# Optimizing a minibinder against a GIY-YIG nuclease family protein, substitution by substitution

Target, a GIY-YIG nuclease family protein from the PVC group (possibly one domain of it): MARVSLSESISASDPRPAAYALLSASRQYIYKGACRNLKERLRDHQAGRCPKTRHRRPLELLHFEYCRDYSEALKMETFLKSGQGRKMLKSLLSE

Starting minibinder, 94 residues: MSLLEEAERAVEEIRRASDYRELRRLSDEVVARLAEERDLDVLDRLFEIAVEQRSKVPIIILAGVANRVAGEDPALAARAESLIGRFEELEAQQ

A model of the two together, with the target as the first chain:
Amino acid sequence: MARVSLSESISASDPRPAAYALLSASRQYIYKGACRNLKERLRDHQAGRCPKTRHRRPLELLHFEYCRDYSEALKMETFLKSGQGRKMLKSLLSE
Amino acid sequence: MSLLEEAERAVEEIRRASDYRELRRLSDEVVARLAEERDLDVLDRLFEIAVEQRSKVPIIILAGVANRVAGEDPALAARAESLIGRFEELEAQQ
Repeated sequence: MARVSLSESISASDPRPAAYALLSASRQYIYKGACRNLKERLRDHQAGRCPKTRHRRPLELLHFEYCRDYSEALKMETFLKSGQGRKMLKSLLSE
Repeated sequence: MSLLEEAERAVEEIRRASDYRELRRLSDEVVARLAEERDLDVLDRLFEIAVEQRSKVPIIILAGVANRVAGEDPALAARAESLIGRFEELEAQQ
């Protein structure tokens, strides 16, 4: 299997601040977010508690970066939403 | 230029930052200014901008201020955290 399920990602993740990107099953949609607790936030996405991704499930964790605090996670999220960030995320799909 | 105008300009500059290094530098700079001046009206204005523009850039600044002053000015940190929470509640309702 070339991809790890969201359940497996949740199991492997820590309850730490992070910026992250989720890939839809269609591979046409990449959600970018920031959170105070990655493990909890991924559980929310899996459970359909996040309206913006609810209809895009199943999801895969494409990328994440633990951050020192929530402010840093928000800065990284802003980068992931930029043209440079989008280009970087798209490059991960070709691997 | 008033502190309020400085904060408003900083939001625009951060929004337009070309890379992460520039975004971080601009954010840290305005955070330091606001942590020194401790003006509650400017924090409130940042929240208003976040809601008006549907933008997390002012939230980056508020979170930075809260972190910077947490041990020295708990009341200011609490105001910033309260504003962040209000923004997050509004986002959750969309």

The site is mostly helical on the target side. One stretch runs from Tyr70 to Phe79, another includes Gly83 and Gln84, and Arg36, Pro51, Lys52, Asp69 and Ser82 sit in nearby loops. It mixes greasy surface (Leu74, Phe79) with charge of both signs (Glu72, Lys75, Glu77).

The starting binder covers it with three helices. In helix 2, Tyr20 and Leu23 lie against the target around Lys75, while Arg24 pairs with Glu72 and Asp28 with Lys75. In helix 4, Lys56 pairs with Glu77, Ile59 and Ile60 cover Leu74, Ala63 sits on Ser71, and Asn67 hydrogen-bonds to Asp69. In helix 5, Glu88 pairs with Arg36.

Structures and binding changes alike are computed: they reflect how favorably a structure prediction model rates each interface, not a measurement. Each variant is built on the working design, which is replaced only when a variant improves on it.

## 1. L23V, A63F, E81K

The starting binder's Leu23 packs against target Lys75 and Thr78, Ala63 sits on Ser71, and Glu81, in helix 5, only grazes Arg36. This variant shortens the first, greatly enlarges the second and reverses the charge of the third.

The predicted effect is strongly negative, and the working design stays. The model offers no trustworthy placement, so there are no new contacts to read. A bulky Phe63 where only a small side chain sat, and Lys81 near like-charged Arg36, are both plausible causes.

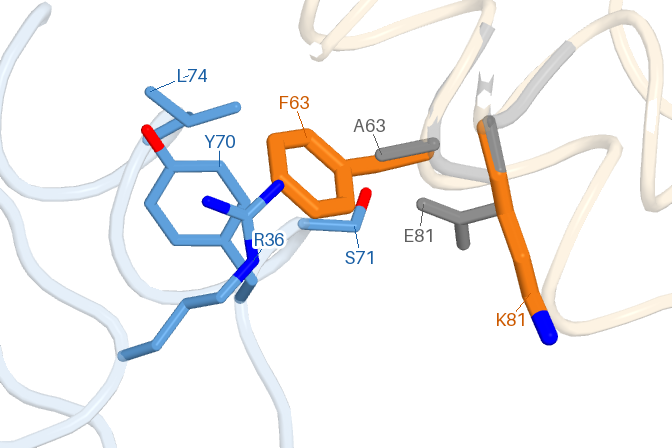
Close-up of A63F and E81K laid onto the earlier design's pose, near target Arg36, Tyr70, Ser71 and Leu74, with old side chains gray, new ones orange and target residues blue. Each close-up shows one of several predicted models, with close polar atoms joined by dashes; the description keeps to bonds found in a majority of the models.

## 2. I60A, N67Y

Both substitutions fall in helix 4. Ile60 packs on target Leu74 and Lys75, and its backbone hydrogen-bonds to Ser71. Asn67 hydrogen-bonds to Asp69.

Again the model finds no reliable pose, and the predicted effect is strongly negative; the working design is unchanged. Ala60 has much less greasy surface to offer Leu74, which probably hurts, but the larger Tyr67 could be equally responsible.

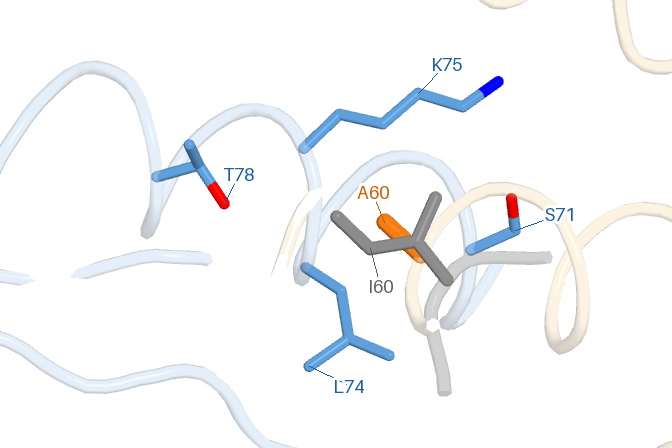
Close-up of I60A near target Ser71, Leu74, Lys75 and Thr78.

## 3. L23R, I60V

Here Leu23, which touches target Lys75 and Thr78, becomes a long, positively charged arginine, while Ile60 over Leu74 loses a single carbon.

For this pair the predicted effect is strongly negative, with no dependable interface modelled, so neither is kept. Arg23 would bring positive charge toward Lys75, a likely problem. I60V is the milder change on paper, but nothing here separates the two.

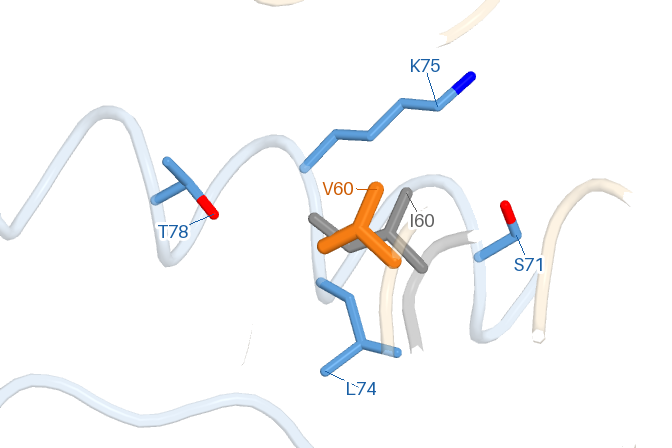
Close-up of I60V near target Ser71, Leu74, Lys75 and Thr78.

## 4. Y20M, E91D, A92E

Tyr20, in helix 2, hydrogen-bonds to target Glu72 and packs on Lys75, Met76 and Phe79. Glu91 and Ala92, near the end of helix 5, have no steady contact with the target.

The predicted effect is positive, and all three substitutions enter the working design. Met20 keeps the packing but gives up the hydrogen bond. Asp91 gains a salt bridge with Lys52, and Glu92 comes near Arg41 and Pro51. The added negative charge near basic residues may help, though the three changes cannot be ranked.

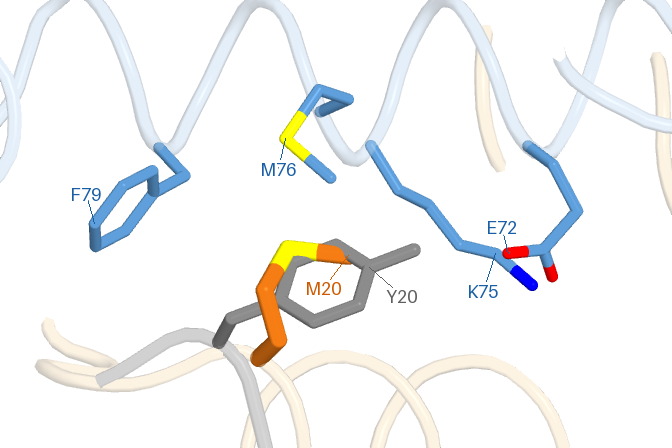
Close-up of Y20M near target Glu72, Lys75, Met76 and Phe79.

## 5. M20Y, I60E

This variant restores tyrosine at position 20, where Met20 now packs on target Lys75, Met76 and Phe79, and puts a negative charge at position 60, where Ile60 covers Leu74 and Lys75.

The predicted effect is negative, and the working design stands. Tyr20 recovers the packing but not its old hydrogen bond to Glu72. Glu60 still touches Leu74 and Lys75 and adds a hydrogen bond to Thr78. Placing a charge against greasy Leu74 may outweigh that gain, but the share due to Tyr20 is unknown.

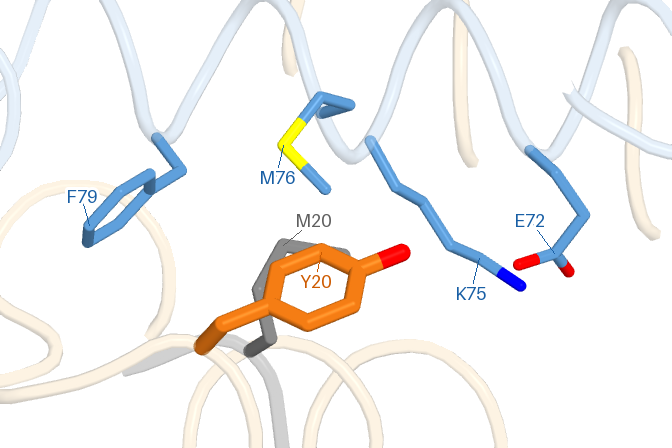
Close-up of M20Y near target Glu72, Lys75, Met76 and Phe79.

## 6. M20F

A single substitution, so position 20 is tested alone. Met20 is flexible and greasy; phenylalanine is greasy too, but aromatic and rigid.

The predicted effect is neutral, and methionine is retained. Phe20 packs on the same three target residues, Lys75, Met76 and Phe79. Elsewhere, the backbone of Ser18 regains a hydrogen bond to Gln84, and Asp28 again lies close to like-charged Glu72. The surface here seems to accept either greasy side chain.

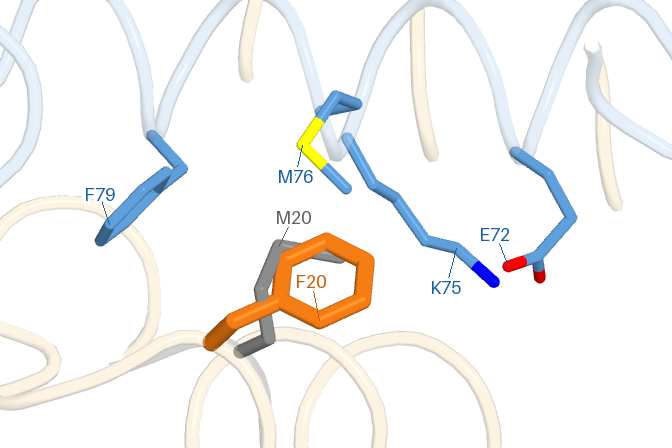
Close-up of M20F near target Glu72, Lys75, Met76 and Phe79.

## 7. S18D, I59L

Ser18 lies in the loop before helix 2 and brushes target Gln84. Ile59, in helix 4, packs on Leu74.

Together they are carried forward: the predicted effect is positive. Asp18 now packs on Gln84, whereas Leu59 touches Leu74 more lightly than isoleucine did. Lys56 takes up some of that contact with Leu74, and Leu23 trades Lys75 for Phe79. The firmer contact from Asp18 may contribute, but the pair is not separated.

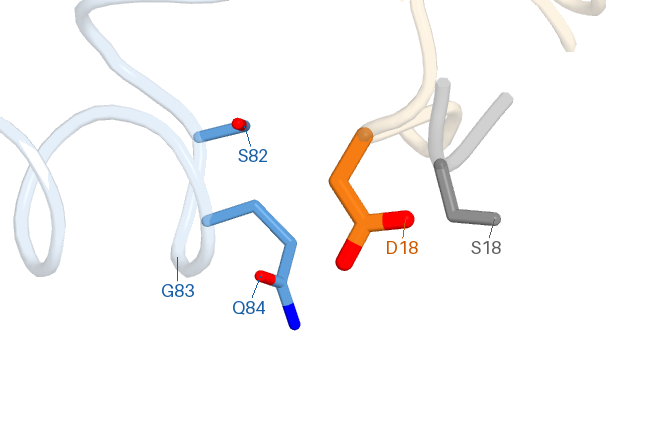
Close-up of S18D near target Ser82, Gly83 and Gln84.

## 8. I14L, A63P

Ile14, in helix 1, makes slight contact with target Thr78, and Ala63 packs on Ser71 from within helix 4.

The variant is rejected, its predicted effect strongly negative. Leu14 behaves much as Ile14 did. Pro63 touches both Ser71 and Leu74, yet Ile60 loses Lys75 and Asn67 loses its hydrogen bond to Asp69. Proline fits poorly inside a helix, so a disturbed helix 4 is a reasonable inference.

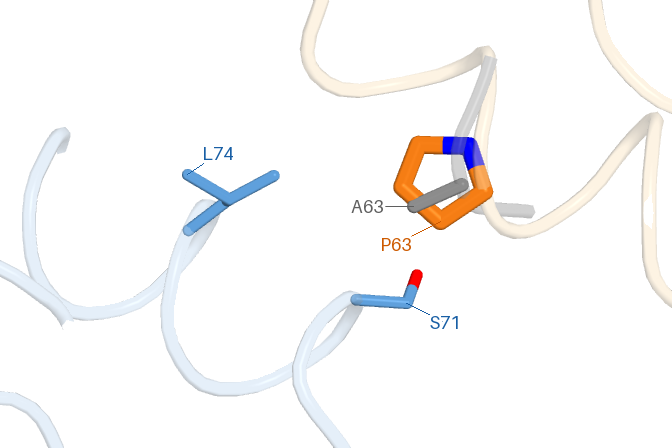
Close-up of A63P near target Ser71 and Leu74.

## 9. D18E, R24N, I60Q

Asp18 packs on target Gln84, Arg24 forms a salt bridge with Glu72, and Ile60 covers Leu74 and Lys75. The replacements are a longer acid, a neutral polar residue and another neutral polar residue.

Taken together, the predicted effect is neutral, so the working design is kept. Glu18 makes only light contact with Phe79 and Gln84. Asn24 swaps the salt bridge for a hydrogen bond to Lys75, and Gln60 keeps its packing while hydrogen-bonding to Thr78. New polar contacts may be offsetting lost ones.

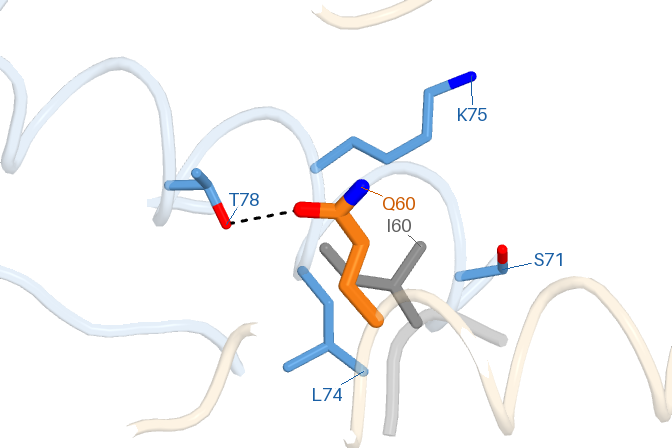
Close-up of I60Q near target Ser71, Leu74, Lys75 and Thr78.

## 10. M20K, R24K

Both substitutions place lysine in helix 2: one replaces Met20, on target Lys75, Met76 and Phe79, and the other replaces Arg24, the partner of Glu72.

The predicted effect is strongly negative, without a credible pose, and neither lysine stays. R24K at least preserves the positive charge. Lys20 would sit near Lys75 and offer charge to a greasy patch, which makes it the likelier culprit, though this is unproven.

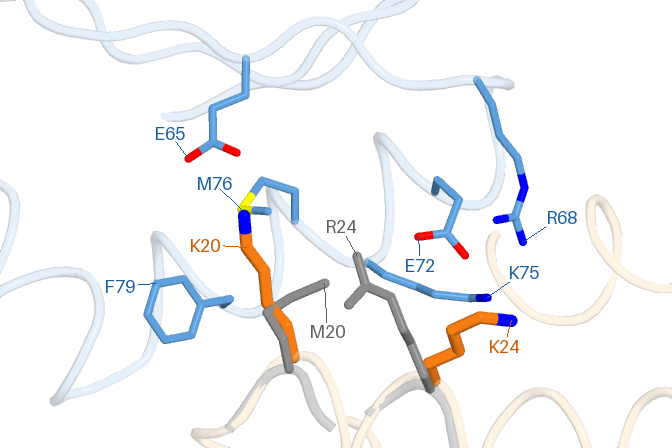
Close-up of M20K and R24K laid onto the earlier design's pose, near target Glu65, Arg68, Glu72, Lys75, Met76 and Phe79.

## 11. L23Q, R24E, A63E

Leu23 now packs on target Thr78 and Phe79, Arg24 pairs with Glu72, and Ala63 rests on Ser71. All three become polar or acidic.

The working design survives this one as well, the predicted effect being strongly negative. Gln23 hydrogen-bonds to the backbone of Lys75, and Glu63 even forms a salt bridge with Arg36. But Glu24 cannot pair with like-charged Glu72, and the Asp28–Lys75 salt bridge and the Asn67–Asp69 hydrogen bond both vanish. The charge reversal at position 24 is a likely contributor.

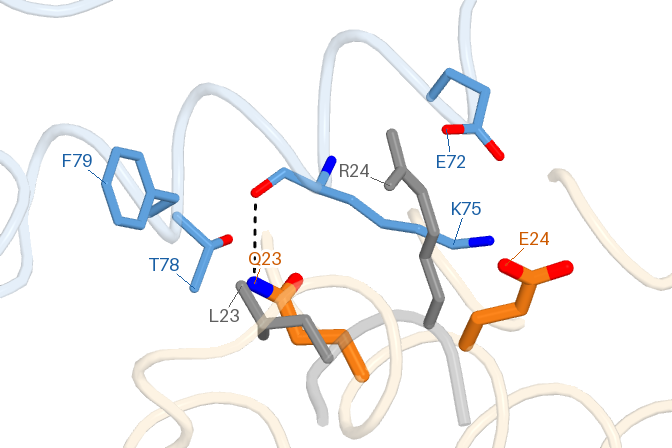
Close-up of L23Q and R24E near target Glu72, Lys75, Thr78 and Phe79.

## 12. I60K, A63R

Two positive charges enter helix 4, replacing Ile60 over target Leu74 and Lys75 and Ala63 on Ser71.

No convincing interface is modelled and the predicted effect is strongly negative, leaving the working design as it was. Lys60 faces like-charged Lys75, and Arg63 is near Arg36, so repulsion is a fair guess for both.

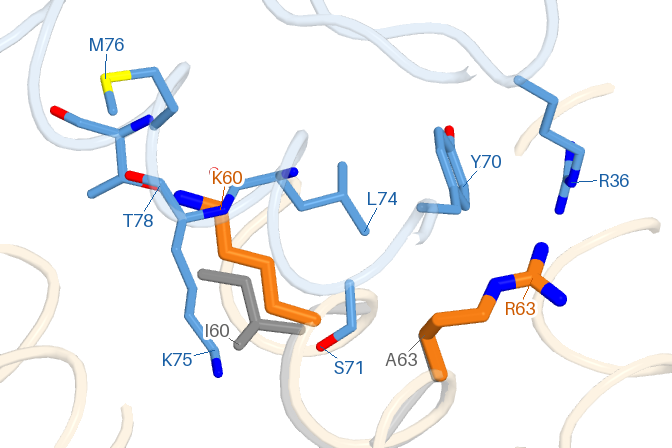
Close-up of I60K and A63R laid onto the earlier design's pose, near target Arg36, Tyr70, Ser71, Leu74, Lys75, Met76 and Thr78.

## 13. D18P, I60K

Lysine is tried at position 60 again, this time with proline replacing Asp18, the loop residue that packs on target Gln84.

The predicted effect is strongly negative and the pose is unreliable, so both are dropped. Proline removes the acid and stiffens the loop, while Lys60 again brings positive charge toward Lys75. Either could be at fault.

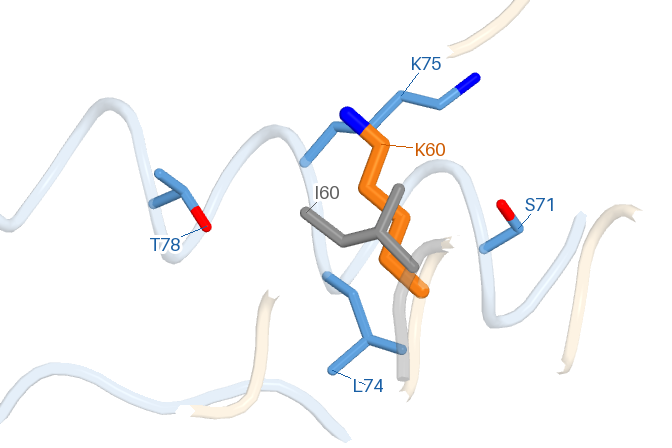
Close-up of I60K laid onto the earlier design's pose, near target Ser71, Leu74, Lys75 and Thr78.

## 14. D18N, I84R

Asp18 on target Gln84 loses its charge but hardly changes size. Ile84, in helix 5, lightly touches Arg36 and Tyr70 and becomes arginine.

Neither is adopted: the predicted effect is strongly negative, and the model cannot settle on an interface. Arg84 would approach like-charged Arg36, which looks more disruptive than the modest change at position 18, but that remains an inference.

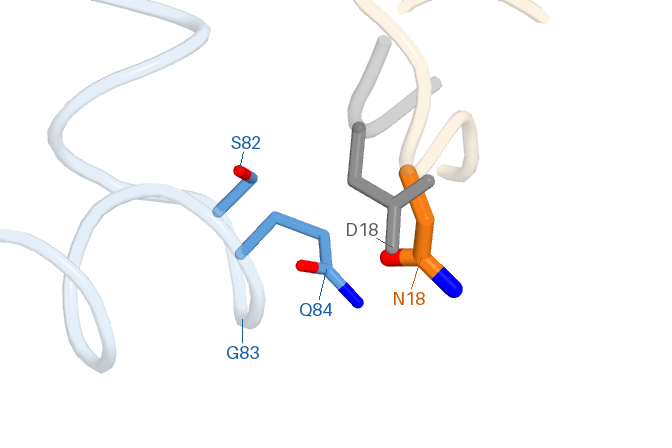
Close-up of D18N laid onto the earlier design's pose, near target Ser82, Gly83 and Gln84.

## 15. A17R, I60Y, N67Y

Ala17, in the loop before helix 2, skims target Ser82. Ile60 packs on Leu74 and Lys75, and Asn67 hydrogen-bonds to Asp69. All three side chains grow considerably.

The predicted effect is strongly negative, with no usable pose, and the working design continues unchanged. So much added bulk across a close-fitting surface is a plausible reason, but no single residue can be blamed.

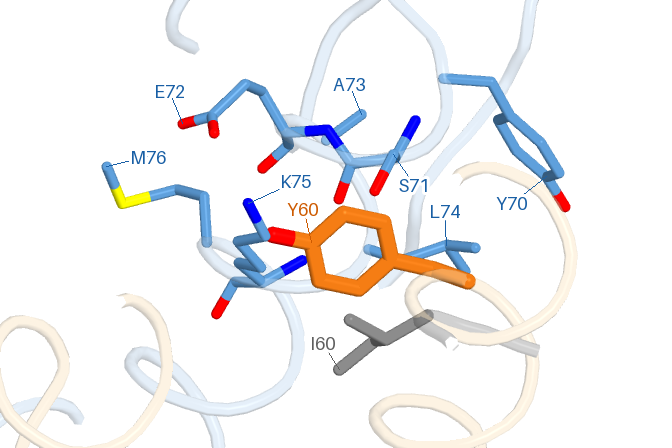
Close-up of I60Y laid onto the earlier design's pose, near target Tyr70, Ser71, Glu72, Ala73, Leu74, Lys75 and Met76.

## 16. L23I

This variant changes only Leu23, which packs on target Thr78 and Phe79. Isoleucine has the same size and greasiness but branches closer to the backbone.

The predicted effect is positive, and Ile23 joins the working design. It packs on Lys75 as well as Thr78 and Phe79, while Glu92 loses a salt bridge with Arg41. With no other substitution present, the gain belongs to this one, probably through the broader packing.

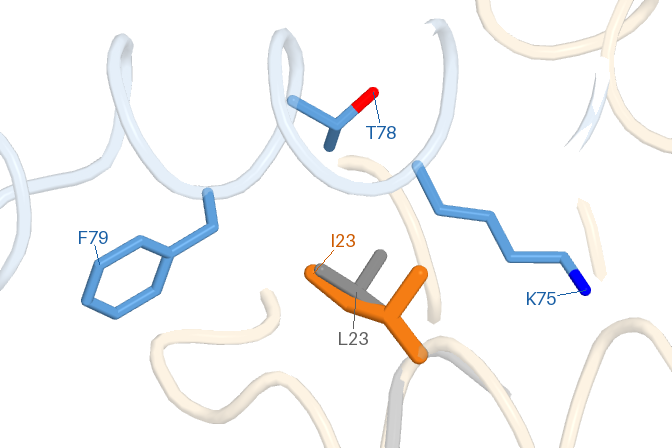
Close-up of L23I near target Lys75, Thr78 and Phe79.

## 17. I14Y, D18T, A63S

Ile14 barely reaches target Thr78, Asp18 packs on Gln84, and Ala63 sits on Ser71. They become a large aromatic and two small hydroxyl-bearing residues.

The predicted effect is strongly negative, so all three are discarded. Tyr14 packs on Lys75, but Ile23 loses Thr78. Thr18 has only light contacts, and Ser63 adds a hydrogen bond to the backbone of Ser71. Tyr14's bulk may be displacing Ile23; the contacts alone do not explain so large a drop.

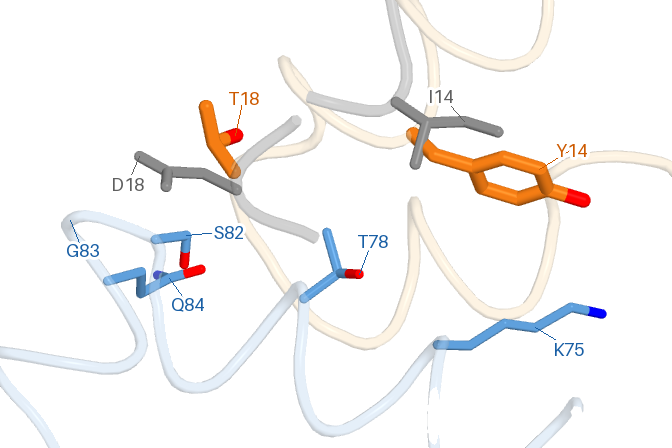
Close-up of D18T and I14Y near target Lys75, Thr78, Ser82, Gly83 and Gln84.

## 18. I14Q, A17N, I60F

Ile14 and Ala17 make slight contacts with target Thr78 and Ser82, and Ile60 packs on Leu74 and Lys75. The first two become polar, the third a larger aromatic.

The predicted effect is strongly negative, and the working design is retained. Phe60 keeps the backbone hydrogen bond to Ser71 and packs on Ser71, Leu74 and Lys75. However, the whole pose shifts: Met20 loses Met76, and Ile23 loses Lys75 and Thr78. Phe60's size may force that shift, though its partners could contribute.

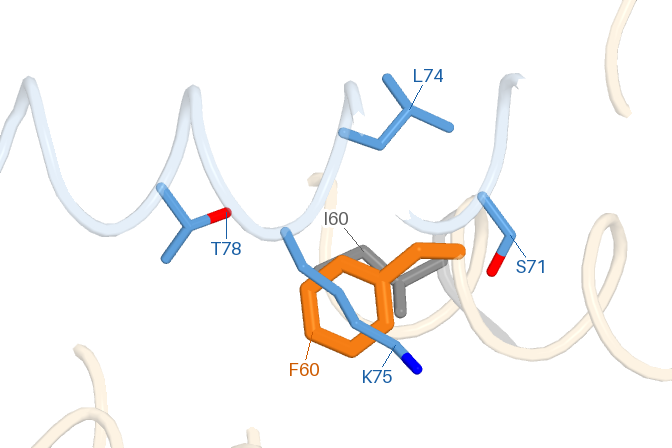
Close-up of I60F near target Ser71, Leu74, Lys75 and Thr78.

## The best design and what this target wants

The best design overall is the one established by L23I, which also carries Y20M, E91D, A92E, S18D and I59L. Its predicted binding is far better than the starting binder's, and its modelled interface is confident.

Final minibinder: MSLLEEAERAVEEIRRADDMREIRRLSDEVVARLAEERDLDVLDRLFEIAVEQRSKVPLIILAGVANRVAGEDPALAARAESLIGRFEELDEQQ

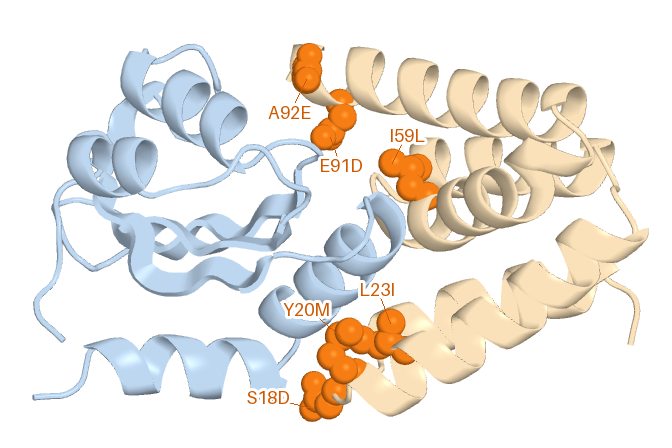
The whole final complex, target pale blue and binder pale orange, with the side chains that differ from the start shown as orange spheres.

The predictions favor a greasy core in helix 2. Position 20 accepts methionine or phenylalanine over Lys75, Met76 and Phe79, while lysine appears only in a failed pair. Position 23 favors isoleucine, the clearest single lesson here; valine, arginine and glutamine all fail in company.

In helix 4, isoleucine at position 60 is the safest choice over Leu74 and Lys75. Glutamine is tolerated in one combination, but variants with smaller, larger or charged residues there all lose ground. Alanine at position 63 suits the close contact with Ser71, since every variant replacing it fares far worse, always alongside other changes. Asn67, bonded to Asp69, is also best left alone, as both variants with tyrosine there fail.

Around this core, charges should complement the target: Arg24 for Glu72, Asp28 for Lys75, Lys56 for Glu77, Glu88 for Arg36 and Asp91 for Lys52. Only positions 24 and 91 are varied here, never alone, and asparagine at 24 is tolerated in one mixture. Aspartate at position 18 is a reasonable choice beside Gln84, though its own contribution is never isolated.

What to avoid, with the same caution about combined changes, is positive charge near Lys75 or Arg36, proline within helix 4, and extra bulk where the helices already sit close. A new hydrogen bond or salt bridge does not reliably make up for disturbing the packing around it.